# Substitutions at a nanobody's interface with RaiA

The target was the ribosome-associated translation inhibitor RaiA from a Lentisphaerota bacterium.

Target sequence: MQIEVTARHVSVNAELQARAQAKAEALLKEFPKIEHIHIVLDRERSMYVVEYAVQHKRVPIINGSDTNENMITASDNAYNKVWSQLRKHYDKLYGFHRERSTIREPNA

Starting nanobody, numbered sequentially: EVQLVESGGGLVQAGGSLRLSCAASGSLSSIELAGWYRQAPGKQRVVVASINSKGIAIYSNSVKGRFTISRDNAKNTVYLQMNSLKPEDTAVYYCWLDDESDNEYWGQGTQVTVSS

Backbone model:
Amino acid sequence: MQIEVTARHVSVNAELQARAQAKAEALLKEFPKIEHIHIVLDRERSMYVVEYAVQHKRVPIINGSDTNENMITASDNAYNKVWSQLRKHYDKLYGFHRERSTIREPNA
Amino acid sequence: EVQLVESGGGLVQAGGSLRLSCAASGSLSSIELAGWYRQAPGKQRVVVASINSKGIAIYSNSVKGRFTISRDNAKNTVYLQMNSLKPEDTAVYYCWLDDESDNEYWGQGTQVTVSS
């Protein structure tokens, strides 16, 4: 199972589950050779905690987390942290390969 | 067909050094990416270091500053210099290679044991 979403101390409705799944699928599509993505959705008192752990065949394990009063915000921030780390490592290892086009961002 | 053979493992006291070698035999077109992972008893395999064809390397945080990956393209050989070894570095170390055609090759592993 490449994608695992775990809920701890929080009820996760179908929309939150689908959103977490879609985030993980986006990482799999952008970064070839990811082996496993684990997303933990947790609550500590009045705050939500989201953790990503990304296992990759060629890159050391990538972890990212965020704590926020809003679950969506915590999830987006945690995602951005692992995305940035993956992008940095990927560009270092594969950055001169033209097969990975970035032409999809013409107004960046 | 390509075979990878690791060597250089063994028993060493904490603070010591070891140099692992991974030699590729057979017809290998070109090493695009190479690296080492390790697996300690009861743990998942973790990537320790990777190096691309231009010599650019990345390291896990646990080994940064202590380990250096390098390659000798003329010999199709990849090295891992391990300095300031700690007991938590104890594991079986495996090399791996990706060639230009994205074929993946794996070594059989070499044991590294760091005693306190």

None of these binders was made or assayed, so every structure and binding effect is a computed prediction.

## Around the target's Arg58

The first trial put valine in place of the binder's Ile58, in CDR2, and serine in place of Trp96, in CDR3. Ile58 had rested against the target's Val59, Pro60, His89, Lys92 and Leu93, and Trp96 against its Arg58. The predicted effect was positive, and this variant became the template, the best design so far and the basis for subsequent substitutions.

Val58 kept contact with target Pro60, Lys92 and Leu93, while Ser96 hydrogen-bonded to target Arg58 through both backbone and side chain. The binder's Tyr37 and Asp98 gained bonds to target Lys57, although its Glu104 lost two salt bridges. Removing the bulky indole may have let Arg58 settle among polar partners, but neither substitution was tested alone.

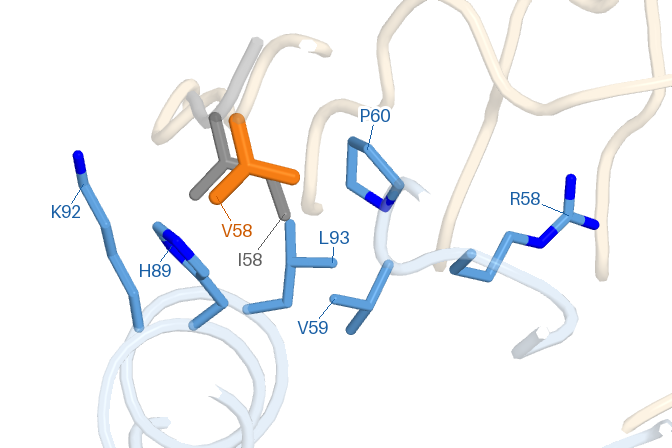
Valine (orange) in place of binder Ile58 (gray), with target residues including Pro60, Lys92 and Leu93 in blue. Throughout, dashed lines are the polar contacts of just the one model drawn; the text goes by what most predictions agree on, which may be fewer bonds.

## The CDR loops and the target's basic side chains

Next came leucine in place of the binder's Glu32 and tyrosine in place of Asp102. Glu32, in CDR1, had grazed target His97, and Asp102, in CDR3, had formed a salt bridge with target Lys33. The predicted effect was strongly negative. No reliable binding pose emerged, perhaps because two negative charges had been removed opposite a basic surface.

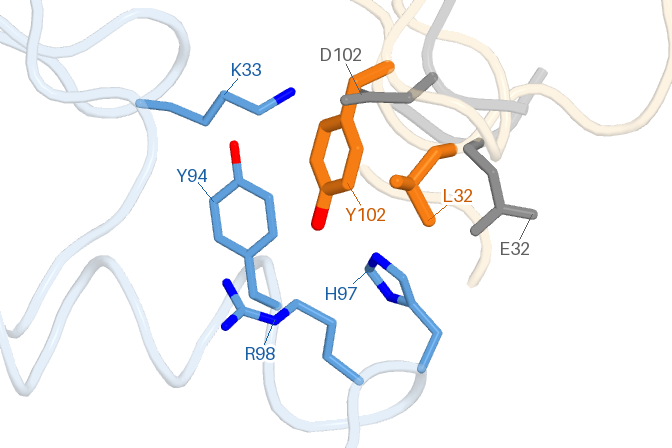
Leucine in place of Glu32 and tyrosine in place of Asp102, overlaid on the template's pose near target Lys33 and His97.

The third trial introduced leucine in place of Ile51 and aspartate in place of Leu97, binder residues that had only brushed target Leu93 and Arg58, respectively. This had a large negative predicted effect. Neither new residue held a steady target contact, so the contacts explain little; the binder's own packing may have suffered.

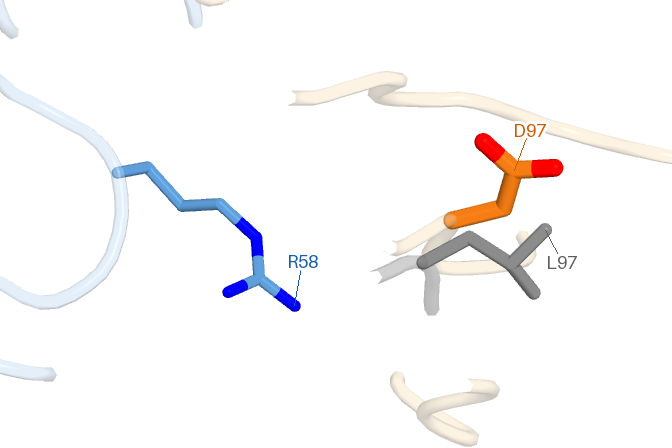
Aspartate in place of binder Leu97, shown with target Arg58.

Phenylalanine in place of the binder's Leu33 was then paired with tyrosine in place of Asp98. Leu33 had leaned on target Tyr94, while Asp98 had made salt bridges to target Lys57 and Arg58. The predicted effect was sharply negative, and the complex could not be modelled with confidence. Lost charge pairing, crowding by the new rings, or both could have been responsible.

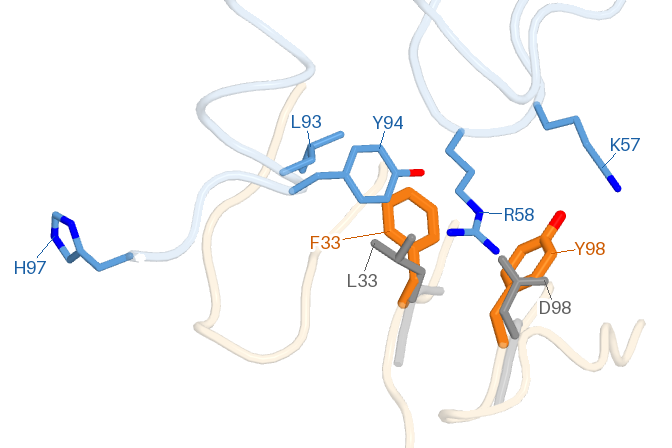
Phenylalanine in place of Leu33 and tyrosine in place of Asp98, with target Lys57, Arg58 and Tyr94.

The fifth trial used lysine in place of the binder's Val58 and glycine in place of Glu104. The valine had sat against target Pro60, Lys92 and Leu93, and the glutamate had paired with target Lys57. A strongly negative predicted effect followed, with no dependable pose. Both substitutions made the binder more positive, which probably suited this lysine-rich site poorly.

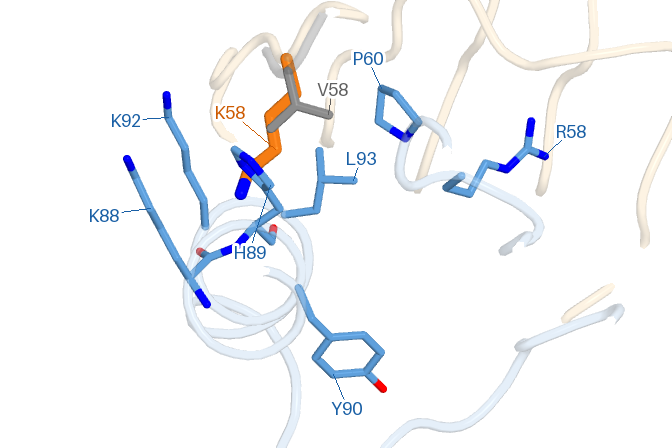
Lysine in place of binder Val58, overlaid on the template's pose near target Pro60, Lys92 and Leu93.

In the sixth trial, the binder received tyrosine in place of both Leu97 and Asp98. Leu97 had scarcely reached target Arg58, whereas Asp98 had paired with that arginine and the neighboring Lys57. The predicted effect was negative by a wide margin. Tyr97 found no steady partner, Tyr98 merely lay against Arg58, and binder Ser96 lost its backbone hydrogen bond. Binder Ala57 gained one to target Lys92, but this apparently could not offset the missing salt bridges.

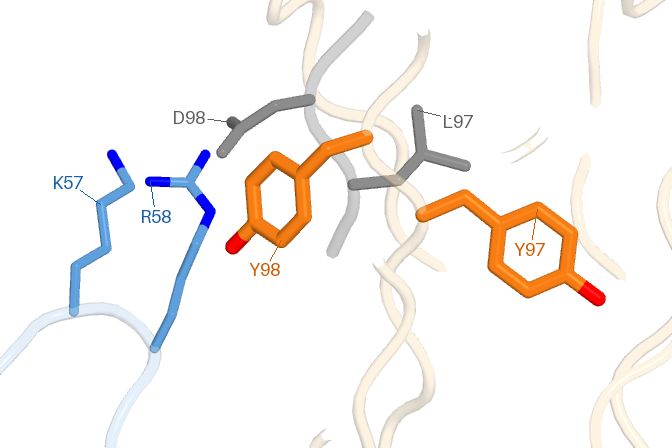
Tyrosine in place of binder Leu97 and Asp98, with target Lys57 and Arg58.

Tyrosine in place of the binder's Ile51 came next, with asparagine in place of Glu104. Ile51 had lightly touched target Leu93, and Glu104 had lain along target Lys57 in a salt bridge. Here the predicted effect was negative. Tyr51 stayed marginal, Asn104 only skimmed target Lys57 and Arg58, and binder Ser96 lost a hydrogen bond to Arg58. A neutral amide cannot replace an ion pair, which may account for part of the cost.

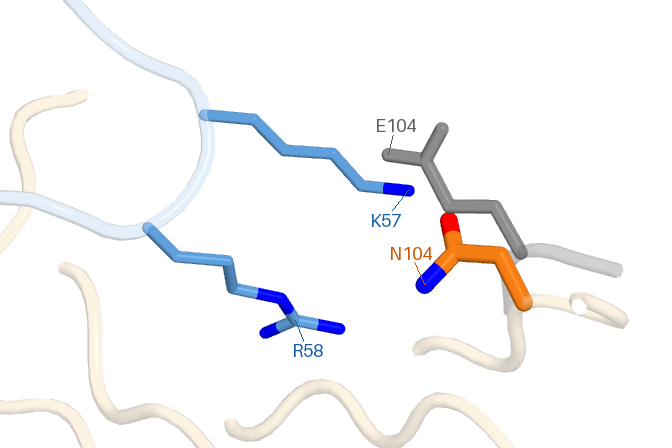
Asparagine in place of binder Glu104, beside target Lys57 and Arg58.

## Between the target's Lys92 helix and Arg58 loop

The eighth trial combined aspartate in place of the binder's Ile56 with tyrosine in place of Leu97. Ile56 had pressed against target Lys92, and Leu97 had been at the fringe of target Arg58. The predicted effect was positive, and both substitutions joined Val58 and Ser96 in the template.

Asp56 still lay against Lys92, Tyr97 remained peripheral, and the backbone of binder Ala57 gained a hydrogen bond to Lys92. A carboxylate near lysine is plausibly favorable, although no salt bridge appeared and the credit cannot be divided. That Tyr97 was tolerated here suggests that losing Asp98 had been the sixth trial's main problem.

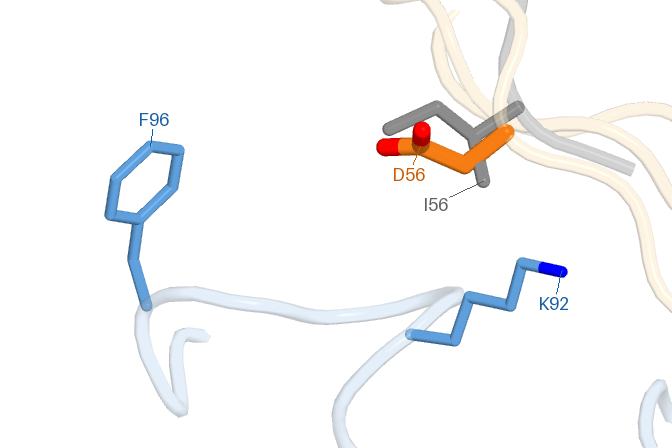
Aspartate in place of binder Ile56, with target Lys92 and Phe96.

The new template then received isoleucine in place of Leu33 and leucine in place of Val58. Leu33 had contacted target Leu93 and Tyr94, and Val58 had met target Pro60, His89, Lys92 and Leu93. The predicted effect was about neutral, so the template stood. Ile33 additionally reached target Arg58 and Leu58 reached target Val59, while the binder's Ser50 and Ser60 lost some packing. These similar aliphatic side chains seem mainly to have redistributed contact.

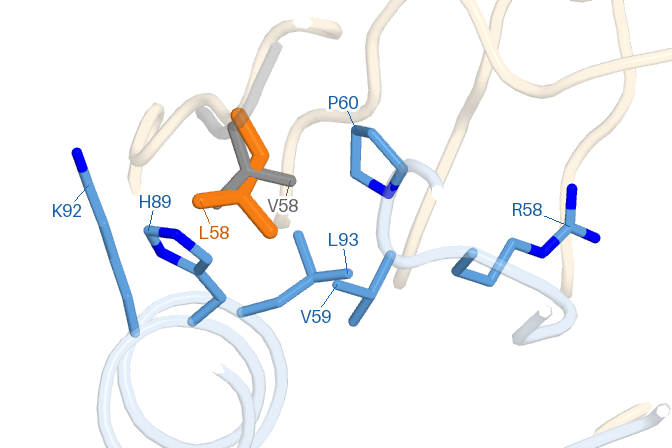
Leucine in place of binder Val58, among target Val59, Pro60, His89, Lys92 and Leu93.

The tenth trial restored two starting residues, with tryptophan in place of Ser96 and leucine in place of Tyr97. The serine had hydrogen-bonded to target Arg58, which the tyrosine had only grazed. The predicted effect was strongly negative. Trp96 lay against the arginine without those bonds, and binder Tyr37 lost its hydrogen bonds to target Lys57 and Arg58, despite gains elsewhere. Read alongside the first trial, this suggests that a small polar residue at 96 lets a hydrogen-bond network form.

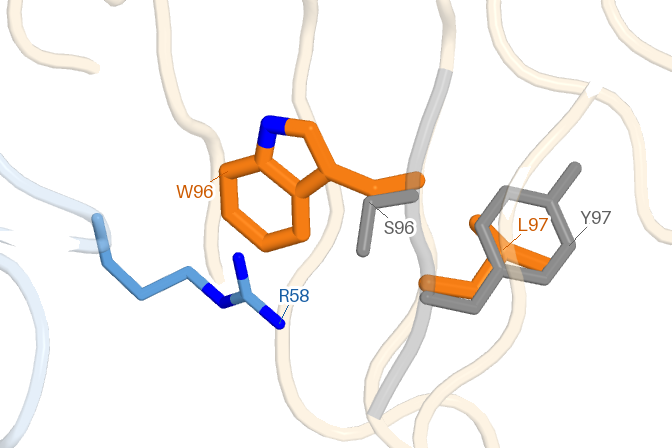
Tryptophan in place of Ser96 and leucine in place of Tyr97, beside target Arg58.

Asparagine in place of the binder's Gly35 was tried with phenylalanine in place of Tyr59. The old residues had made glancing contact with target Arg58 and Pro60, respectively. With an essentially neutral predicted effect, the pair was not kept. Both positions stayed marginal. Elsewhere, gains such as a salt bridge from binder Glu104 to target Arg58 may have balanced bonds lost by the binder's Ser96 and Asp98.

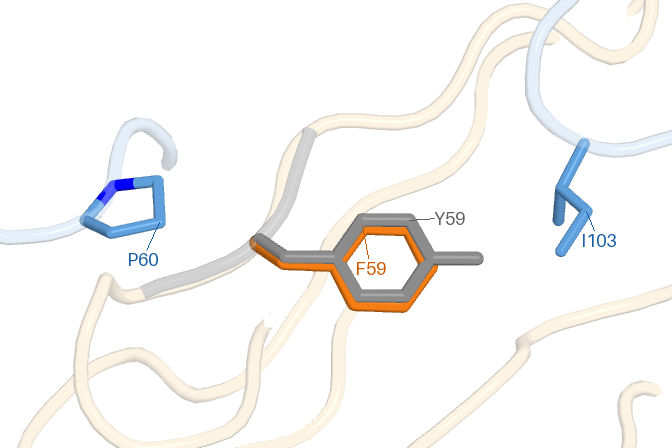
Phenylalanine in place of binder Tyr59 near target Pro60, with the template overlaid on the variant's pose.

The twelfth trial put isoleucine in place of the binder's Leu33, which had touched target Leu93 and Tyr94, and aspartate in place of Glu104, the partner of target Lys57. Predicted binding was about unchanged, and the template was retained. Ile33 again added contact with target Arg58, and Asp104 preserved the salt bridge. Compared with the earlier asparagine, this hints that charge mattered more than length at 104.

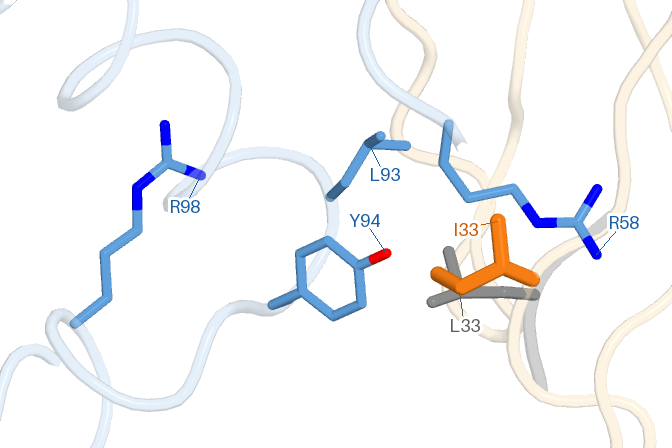
Isoleucine in place of binder Leu33, with target Arg58, Leu93 and Tyr94.

Glutamine in place of the binder's Leu33 followed, together with tyrosine in place of Ser50. Leu33 had covered target Leu93 and Tyr94; Ser50 had nestled against target Arg58 and Leu93, hydrogen-bonding to the arginine's backbone. The predicted effect was large and negative, leaving no trustworthy pose. Tyrosine probably did not fit the serine's space, and glutamine may have suited the hydrophobic patch poorly.

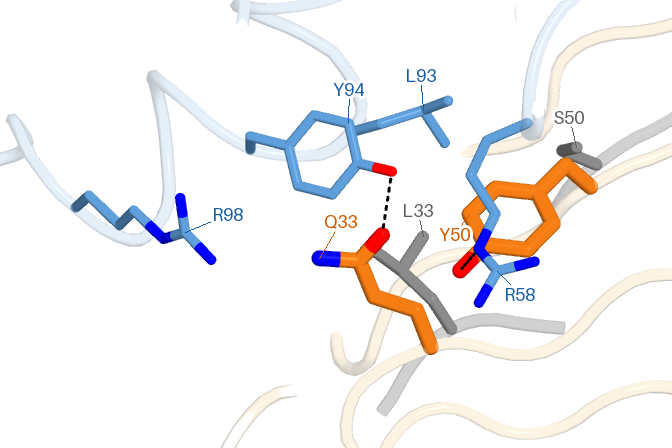
Glutamine in place of Leu33 and tyrosine in place of Ser50, with target Arg58, Leu93 and Tyr94.

## The rim near the target's Lys33

The fourteenth trial used glutamine in place of the binder's Glu32, which had no steady target contact in this template, and glutamate in place of Asp102, which had a salt bridge to target Lys33. Its predicted effect was negative. Gln32 just reached target His97, and Glu102 only brushed Lys33. Keeping the charge had not kept the bridge, so geometry may matter at 102, although neutralizing Glu32 could also have contributed.

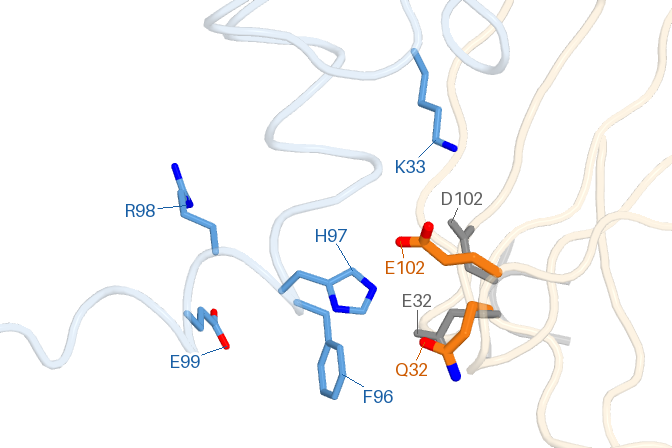
Glutamine in place of Glu32 and glutamate in place of Asp102, near target Lys33 and His97.

## CDR2 along the target's helix

Isoleucine in place of the binder's Asp56 was combined with threonine in place of Ala57. Both old residues had engaged target Lys92, the first by packing and the second by a backbone hydrogen bond. The predicted effect proved negative. Ile56 kept the packing, but Thr57 lacked the bond, and binder Val58 lost contact with target His89. The missing charge or an altered backbone position could explain this.

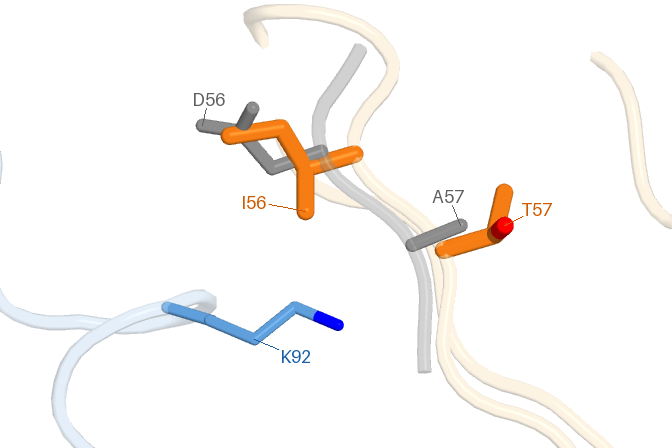
Isoleucine in place of Asp56 and threonine in place of Ala57, beside target Lys92.

The sixteenth trial brought tryptophan in place of the binder's Ile51 and glutamate in place of Asn52. Ile51 had hardly touched target Leu93, while Asn52 had hydrogen-bonded to the target backbone at Lys92 and Leu93. The predicted effect was severely negative, and the binder could not be placed reliably. Unlike asparagine, a charged glutamate cannot donate hydrogen bonds to backbone carbonyls, and the bulky tryptophan may also have distorted CDR2.

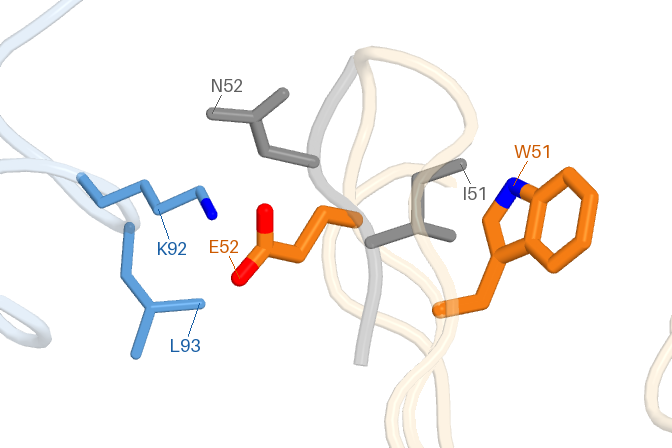
Tryptophan in place of Ile51 and glutamate in place of Asn52, with target Lys92 and Leu93.

Then came isoleucine in place of the binder's Val58 and glutamate in place of Tyr97. Val58 had fitted against target Pro60, His89, Lys92 and Leu93, and Tyr97 had skirted target Arg58. A large negative effect was predicted. Ile58 gained target Val59 but lost Lys92, Glu97 stayed peripheral, and binder Ser50 no longer packed against Arg58. These modest shifts hardly explain the outcome, but together with the third trial they suggest that position 97 tolerates acids poorly.

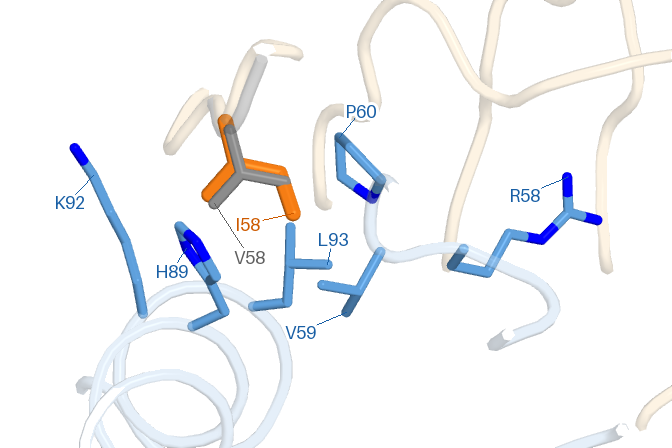
Isoleucine in place of binder Val58, among target Val59, Pro60, His89, Lys92 and Leu93.

The eighteenth trial set valine in place of the binder's Asp56, which had lain against target Lys92, and glutamate in place of Ala57, whose backbone had bonded to that lysine. The predicted effect was strongly negative. Val56 maintained contact, but the hydrogen bond disappeared, as did the contact between binder Val58 and target His89. Moving the acid along by one position preserved net charge, so local fit probably mattered more.

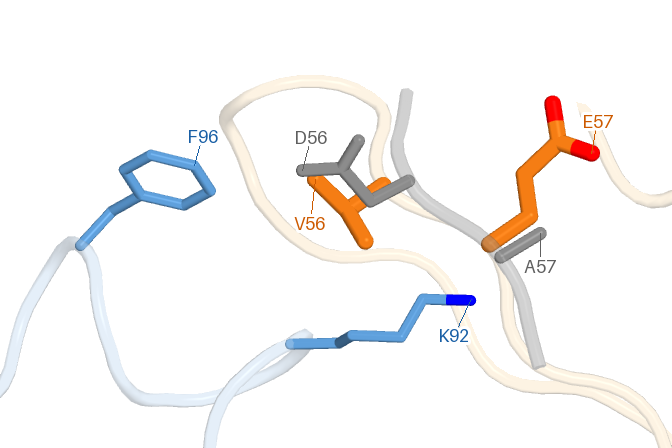
Valine in place of Asp56 and glutamate in place of Ala57, with target Lys92 and Phe96.

The nineteenth trial put leucine in place of both Ser50 and Val58 of the binder. Ser50 had bonded to the backbone of target Arg58, and Val58 had spanned the target's Pro60 and helix. The predicted effect was heavily negative, with no credible pose. Because Leu58 had been tolerated in the ninth trial, the likelier cause was the added bulk and lost hydroxyl at 50.

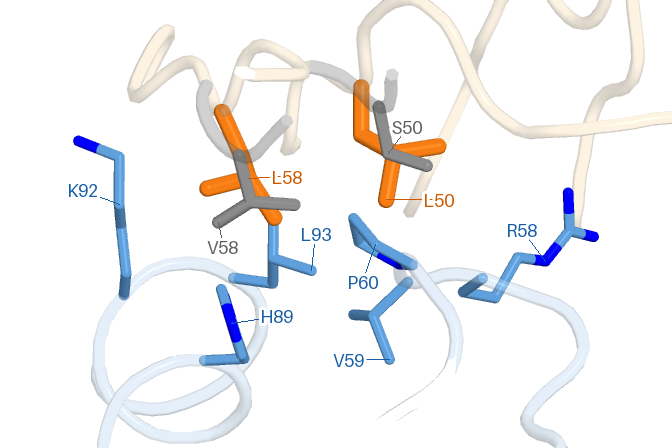
Leucine in place of binder Ser50 and Val58, with target Arg58, Pro60 and Leu93.

## The interface as a whole

The best design overall was the template from the eighth trial, carrying Asp56, Val58, Ser96 and Tyr97. It was predicted to bind better than the starting nanobody, and its interface was modelled with confidence.

Final sequence: EVQLVESGGGLVQAGGSLRLSCAASGSLSSIELAGWYRQAPGKQRVVVASINSKGDAVYSNSVKGRFTISRDNAKNTVYLQMNSLKPEDTAVYYCSYDDESDNEYWGQGTQVTVSS

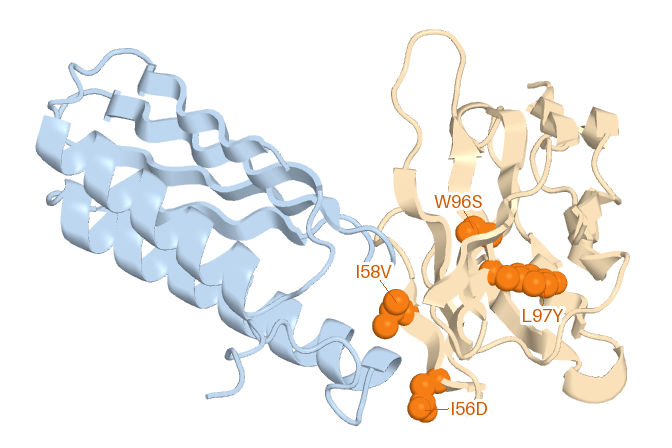
The final complex, with the target in pale blue, the binder in pale orange and the substituted side chains as orange spheres.

The predictions favored a binder that surrounds the target's Lys57 and Arg58 with polar partners: small serines at 50 and 96, tyrosine at 37, aspartate at 98 and either acid at 104. At the rim, they favored aspartate at 102 opposite target Lys33. Against the target's Pro60, Leu93 and Tyr94, they favored modest aliphatic side chains at binder positions 33, 47 and 58. Near target Lys92, the preferred binder had Asn52 and the Ala57 backbone making hydrogen bonds, with Asp56 alongside.

The predictions disfavored variants that put bulk at binder positions 50 or 96, removed the CDR3 acids, placed lysine at 58 or an acid at 97, or replaced Ile51, Asn52 or Ala57. Because substitutions always came in pairs, each of these single-position preferences remains an inference.